# Mutating a minibinder against cytochrome c oxidase assembly factor 6

The target was cytochrome c oxidase assembly factor 6 from sordariomyceta, or possibly one domain of it.

Target sequence: MGLFGLFGSADDKRKEEVRTGARAPDRTERKQCWDARDNFYKCLDKHEVIDSLNGDGKKIAEKHCSSENKAFEENCASAWVTYFKRYRIADYQKKKTFERLEKEGANKMGIEGSGDMPGSKKV

Starting minibinder: GEEEEAMNEMLEEMMDKEFDDMMRLVRRLRKKHGLSDEQMASIFNELADELVQMFPEEKRKSVIKEFTRRFAKEMKKQ

Structure prediction before any mutation:
């Protein structure tokens, strides 16, 4: 009963159940998913890929980050993998918007040339 | 089920984080530029409309309502 095939088969079944959504991940399995996600994100950062789902970013990720992606896909529910990849794209857009507002916020609010008294222009 | 509940818990944590990020930016802009409450609300609403895209489409209306509710509460504390 201690054959390596029995151990591998049981672990593979649990991972498949989490991946397909047949069983919810426990706390340890969630941490493994997030760690694998973060490792995949680090690889994408290294290659300056934001969008790993489409276009050139997908090709670069497949070429340079395939092992990290495989670990990510193996340790997370499939729906969560897709969601996290889309979230990365939206997070990048958020960061660009925050940078823009930090530079242009006063001007966008009708505060032309006066950072000292932004409200006086309207009233 | 259990998977839906785990996803909702993660989405709740994300909503908390994104709201805090928006408030941190809005408060920093107010301090730096002396924004009125009306200007803060305008910036917050623009951010909320954009950041709601981070959430599944079926959740976006509820997320926007919650962002708005939380912002109103934060402005009363000030």
């Amino acid at each position: 009963m201690g054959l390596f095939g029995l151990f591998g088969s049981a672990d593979d079944k649990r991972k498949e159940e989490v991946r397909t959504g047949a069983r919810a991940p426990d706390r340890t399995e969630r941490k493994q998913c997030w760690d694998a996600r973060d490792n995949f994100y680090k690889c994408l950062d290294k290659h300056e890929v934001i969008d790993s789902l489409n276009g050139d970013g997908k090709k670069i990720a497949e070429k340079h980050c395939s092992s990290e992606n495989k670990a990510f896909e193996e340790n997370c529910a499939s729906a969560w993998v897709t969601y996290f990849k889309r979230y990365r794209i939206a997070d990048y857009q958020k960061k660009k918007t925050f940078e823009r507002l930090e530079k242009e916020g006063a001007n966008k609010m009708g505060i032309e040339g006066s950072g000292d008294m932004p409200g006086s222009k309207k009233v | 089920g259990e998977e839906e509940e785990a996803m909702n818990e993660m989405l709740e944590e994300m909503m908390d984080k994104e709201f805090d990020d928006m408030m941190r930016l809005v408060r920093r802009l107010r301090k730096k530029h002396g924004l009125s409450d009306e200007q803060m609300a305008s910036i917050f609403n623009e951010l909320a409309d954009e950041l709601v895209q981070m959430f599944p489409e079926e959740k976006r209306k509820s997320v926007i309502k919650e962002f708005t509710r939380r912002f109103a509460k934060e402005m009363k504390k000030q």

Every structure and every change in binding here was predicted by computation, and none was measured.

## E to A at position 18

The first mutant changed E to A at position 18, and predicted binding was weaker than for the starting design, our incumbent. From the binder's first helix, E18 had made a hydrogen bond to target Y87 and a salt bridge to target K94, while sitting near the like-charged target D91. Alanine's methyl group could form neither bond, and the model could not place this mutant reliably.

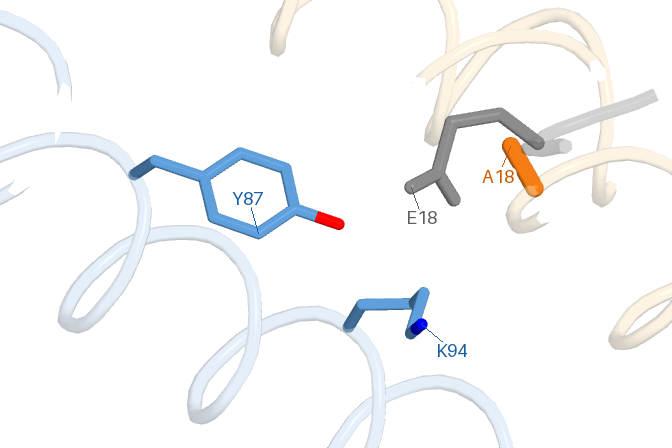
E to A at binder position 18, with the old side chain in gray, the new one in orange, and target Y87 and K94 in blue. The close-ups each come from a single predicted structure, whose polar contacts are dashed; some don't hold up in repeat predictions, and the text doesn't count them.

## Q to M at position 39

Q to M at position 39, in the second helix, left predicted binding about the same. The glutamine had rested against target I111 and P118, whereas the methionine found no lasting partner. Those contacts apparently contributed little, and the incumbent stayed.

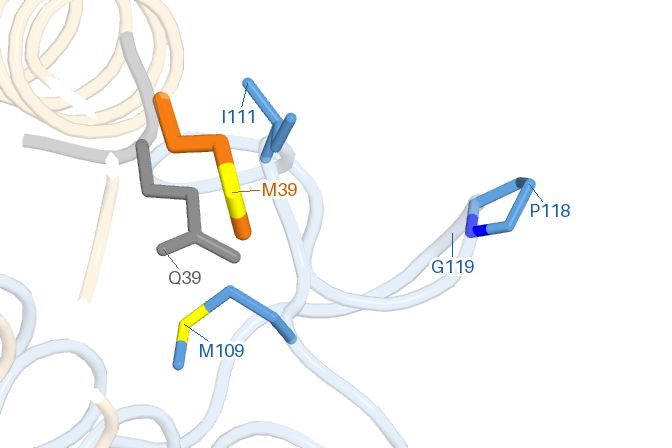
Q to M at binder position 39, with target M109, I111, P118 and G119.

## E to L at position 18

With E to L at position 18, the mutant came out behind in the prediction. Leucine lay against target K94, but the salt bridge and the hydrogen bond to target Y87 were gone. Elsewhere, binder L35 picked up target M109, while binder L29 and E50 lost their packing against target L101 and T97, respectively. A greasy contact with the lysine seemed a poor substitute for pairing with its charge.

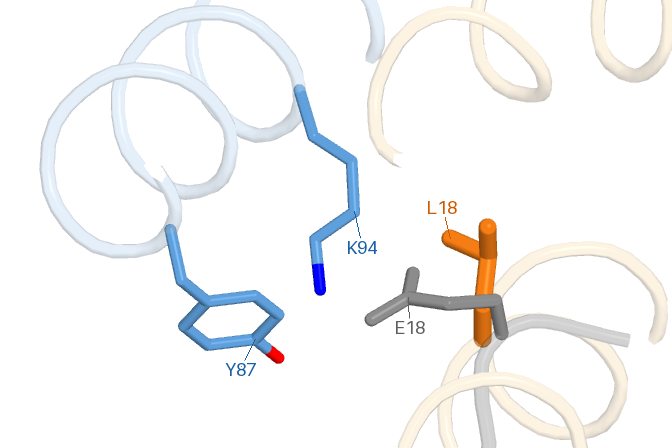
E to L at binder position 18, with target Y87 and K94.

## M to Y at position 7

The calculation disfavored M to Y at position 7, early in the first helix. Both side chains leaned on target W80, but with tyrosine the binder shifted, separating binder D21 from target F98 and binder L47 from target L101. Perhaps a rigid ring could not settle where flexible methionine had, so keeping the local contact came at a cost farther along the interface.

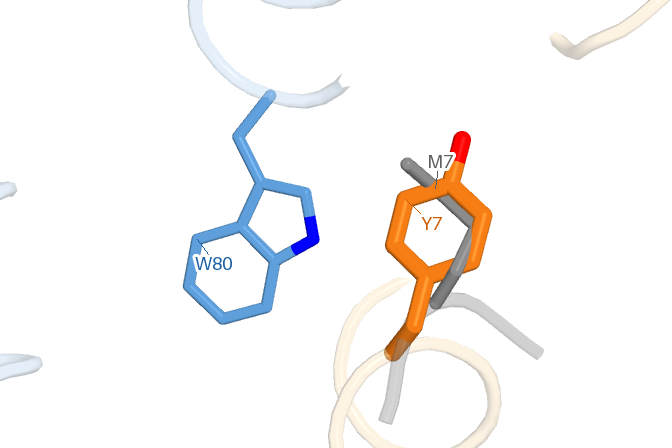
M to Y at binder position 7, with target W80.

## A to E at position 6

Next came A to E at position 6, which finished about level with the incumbent in the prediction and was not kept. Alanine had only grazed target W80, and the longer glutamate reached target R30 to form a salt bridge. Why did that not help? Possibly the attraction only repaid the cost of drawing both charges away from water.

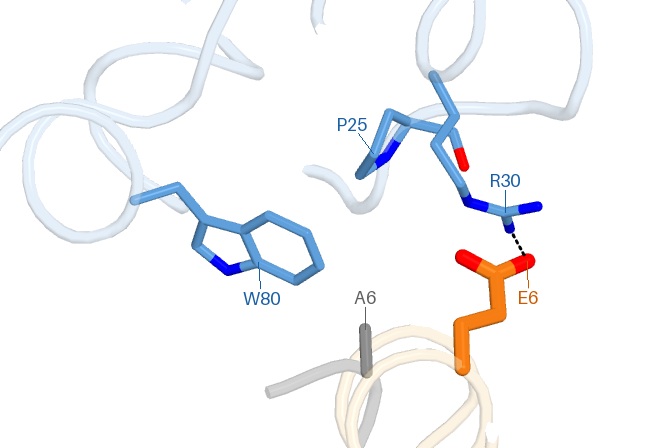
A to E at binder position 6, with target P25, R30 and W80.

## E to F at position 2

Changing E to F at position 2 made little difference to predicted binding, so the incumbent stood. At this tip of the first helix, glutamate had brushed target A24, and phenylalanine merely skimmed target G21 and A22. A large hydrophobic ring usually needs burial to pay off, and it seemed to find little here.

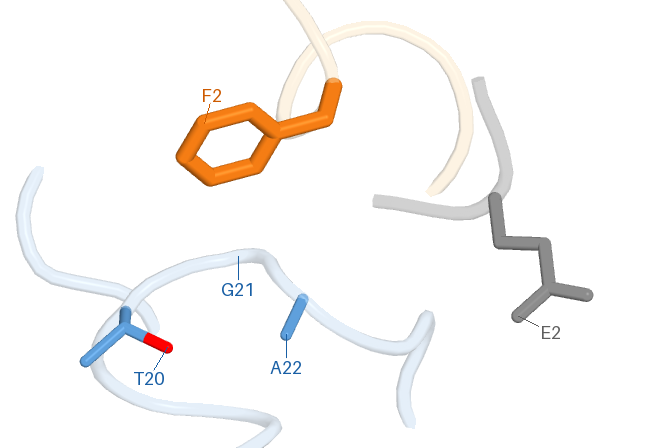
E to F at binder position 2, with target T20, G21 and A22, and the old binder laid onto the new pose.

## R to A at position 28

R to A at position 28 gave a poorer predicted binder. Arginine, late in the first helix, had lain against target E102 and formed a salt bridge with it, while alanine held no consistent contact. The binder shifted, bringing its L25, L29 and K32 against target K94, F98 and E102, respectively, and moving its K17 away from the like charge of target K94. However, binder D21 slipped off target F98, and binder H33 off target A106. The arginine had probably helped hold the helix in register.

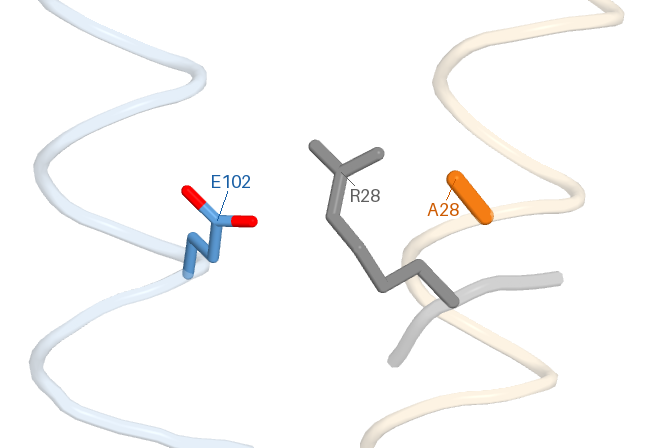
R to A at binder position 28, with target E102.

## E to S at position 18

After E to S at position 18, predicted binding was far weaker. The model found no trustworthy arrangement for the complex. Serine was polar, but it lacked the charge and probably the reach with which glutamate had engaged target K94 and Y87. Taken with alanine and leucine, this suggested that the position needed a long, acidic side chain, although the contacts did not explain why serine fared worst.

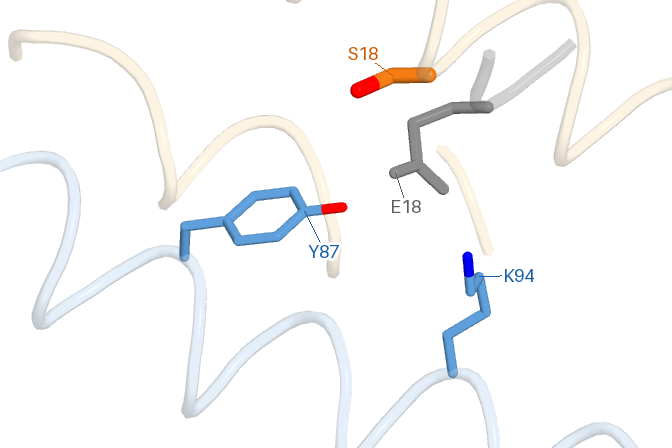
E to S at binder position 18, with target Y87 and K94.

## E to N at position 3

The calculation was essentially indifferent to E to N at position 3. Glutamate had only lightly touched target G21, A24 and A77. Asparagine settled against the target loop at G21 and hydrogen-bonded to its backbone, and binder H33 gained a contact with target G105. A bond at the fringe of the interface may simply have replaced one to water. The starting design remained the incumbent.

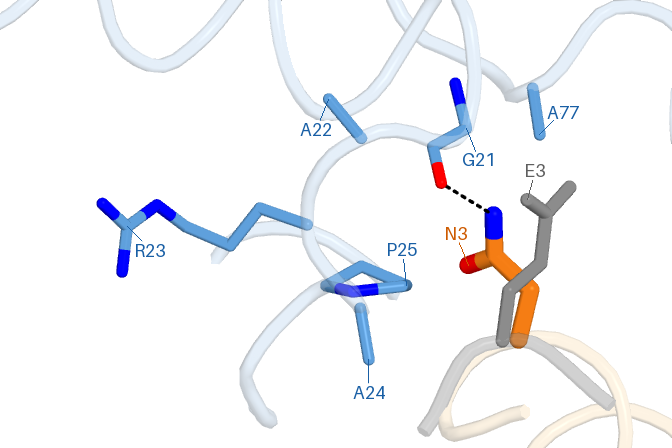
E to N at binder position 3, with target G21 through P25 and A77.

## M to L at position 54

M to L at position 54 came out ahead in the prediction and became the new incumbent. Near the end of the second helix, leucine preserved methionine's backbone hydrogen bond to target Y83 and its packing against target Y87, A90 and D91. It gave up the contact with target K94, and binder R28 lost its packing against target E102. The contacts alone therefore did not explain the gain. Leucine, being less flexible, may have paid a smaller price for being held still.

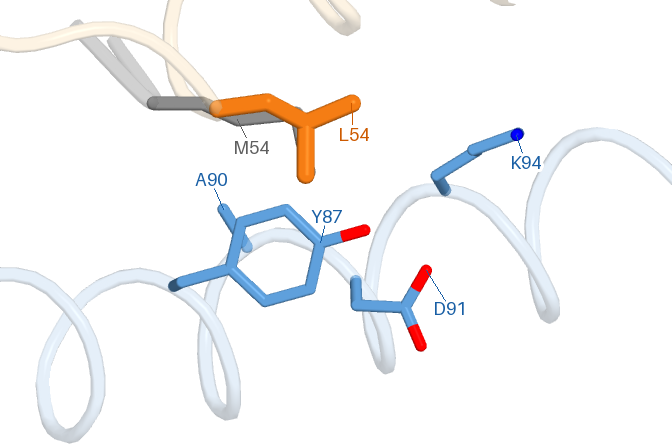
M to L at binder position 54, with target Y87, A90, D91 and K94.

## L to Y at position 25

On that background, L to Y at position 25 made the design much less likely to bind, by the model. From the first helix, leucine had nestled among target F98, L101 and E102. With tyrosine, no dependable binding mode emerged. The site was plausibly too snug for a bulky ring with a polar tip, and leucine stayed.

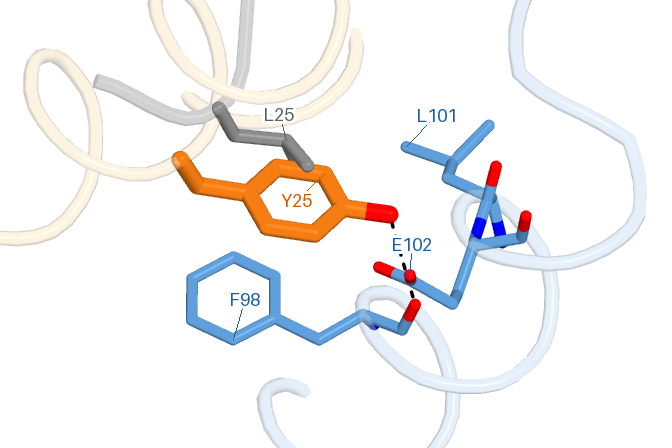
L to Y at binder position 25, with target F98, L101 and E102.

## Q to M at position 53

Predicted binding hardly moved with Q to M at position 53, and the mutation was not carried forward. Both side chains made only glancing contact with target A90. Although next to binder L54 in sequence, this position apparently pointed too far around the helix for added hydrophobicity to matter.

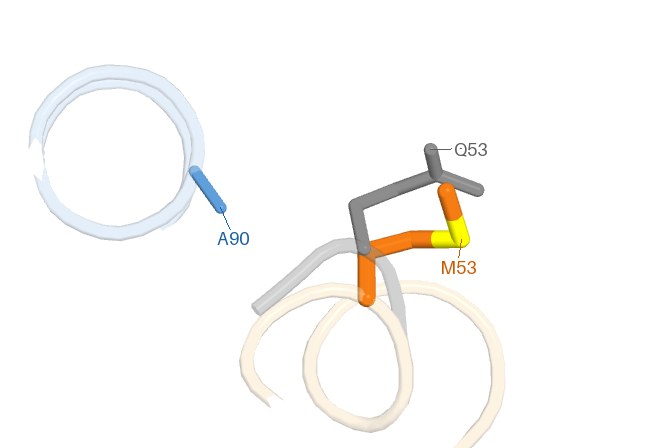
Q to M at binder position 53, with target A90.

## D to L at position 49

D to L at position 49 was strongly disfavored by the calculation. This second-helix aspartate had no persistent target contact, yet the mutant could not be placed with confidence, so the contacts offered no explanation. One possibility was that trading a charge for a hydrophobic group disturbed the binder's own fold or created a competing sticky patch.

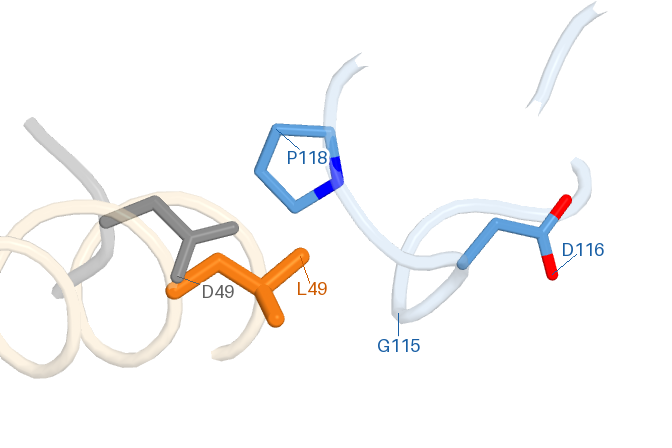
D to L at binder position 49, with target G115, D116 and P118, and the mutant laid onto the earlier design's pose.

## L to K at position 47

The mutant with L to K at position 47 fell far behind in the prediction. Leucine had pressed against target F98 and L101 from the second helix, sharing that patch with binder L25. With lysine, the model settled on no reliable complex. Burying a charged group against those nonpolar residues would probably have been costly, and the incumbent kept its leucine.

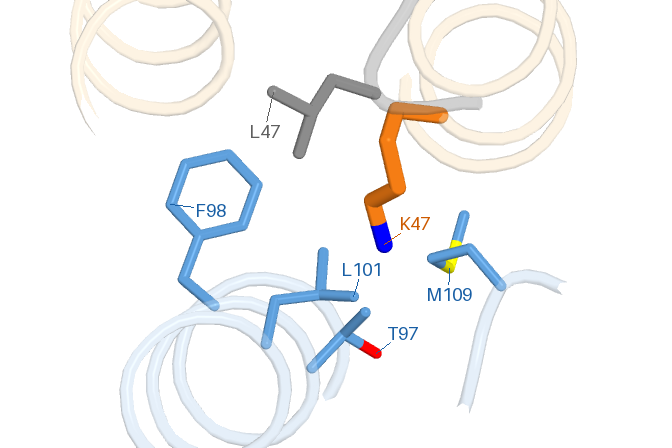
L to K at binder position 47, with target T97, F98, L101 and M109.

## M to Y at position 10

M to Y at position 10 gave a better predicted binder, and Y10 joined L54 in the incumbent. Methionine had contacted target Y83 and F84, and tyrosine kept both while also reaching target W34 and W80. In addition, binder L11 met target Y83, and binder I43 met target A106. A broad ring likely suited this aromatic cluster. The same mutation had been disfavored at position 7, just one helical turn away, so the ring's placement seemed to matter as much as its chemistry.

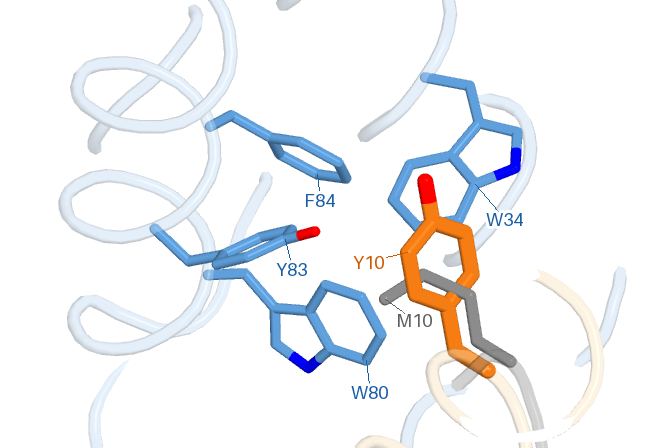
M to Y at binder position 10, with target W34, W80, Y83 and F84.

## M to L at position 14

With M to L at position 14, predicted binding was stronger, and this mutant took over as the incumbent. Leucine sat against target Y87, as methionine had. The binder shifted, and its I43 lost contact with target A106. No added contact accounted for the result, but a compact, branched side chain may have fitted the ring better or steadied the first helix.

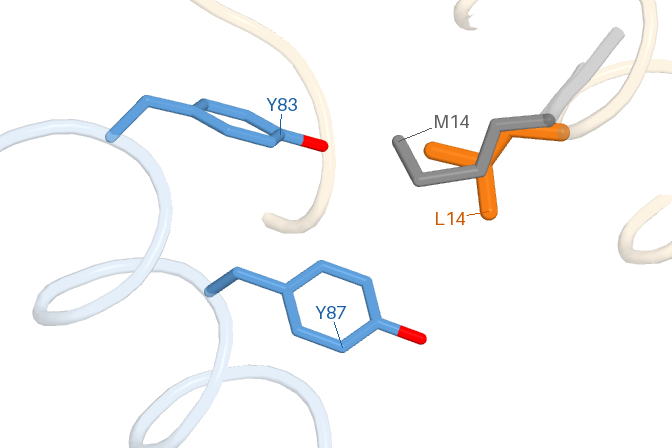
M to L at binder position 14, with target Y83 and Y87.

## H to Y at position 33

H to Y at position 33 was roughly a draw in the prediction, and the incumbent held. At the end of the first helix, histidine had tucked against target G105, A106 and M109. Tyrosine only brushed target E102, A106 and M117, and binder E18 lost its packing against target K94. This end of the interface apparently tolerated a looser fit.

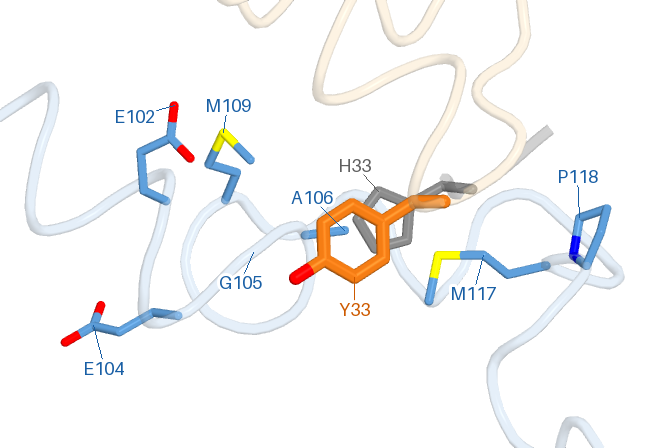
H to Y at binder position 33, with target residues including E102, G105, A106, M109 and M117.

## The design with Y10, L14 and L54

The best design overall carried M to Y at position 10, M to L at position 14 and M to L at position 54. It came out far ahead of the start in the prediction, with a confidently modelled interface.

Final sequence: GEEEEAMNEYLEELMDKEFDDMMRLVRRLRKKHGLSDEQMASIFNELADELVQLFPEEKRKSVIKEFTRRFAKEMKKQ

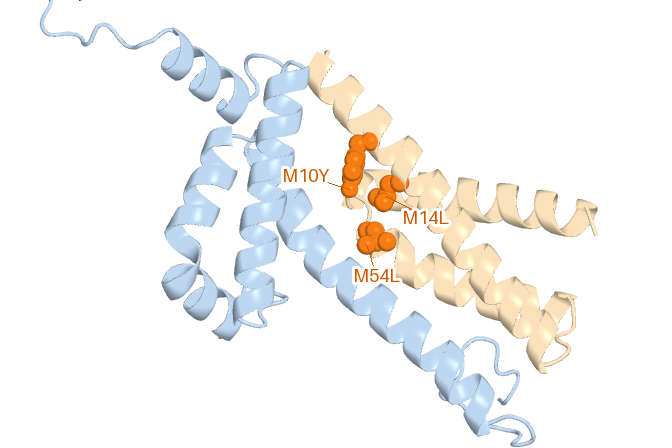
The whole final complex, with the target in pale blue, the binder in pale orange and the side chains that differ from the start as orange spheres.

## What this target wanted from a binder

The predictions favored a binder that covered two hydrophobic patches. At the target's aromatic patch, they preferred tyrosine at binder position 10, against target W80, Y83 and F84, and leucine at binder positions 14 and 54, against target Y87. Binder position 7 did better with flexible methionine than with tyrosine. At the other patch, target F98 and L101 were well served by leucines at binder positions 25 and 47.

Alongside that packing, the calculation favored long, charged side chains at binder E18 and R28, paired with target K94 and E102, respectively. Binder D21 and L51 also engaged target K94 and F98, although no mutant tested them.

The changes to avoid, by the model, were removing the charge at binder position 18 or 28, putting a bulky ring at 7 or 25, introducing a positive charge at 47, and replacing D49 with leucine. The mutations tried at peripheral binder positions 2, 3, 6, 33, 39 and 53 made little difference, even when they added a salt bridge or a hydrogen bond. The predicted gains came from reshaping hydrophobic side chains that already faced the target's aromatic patch.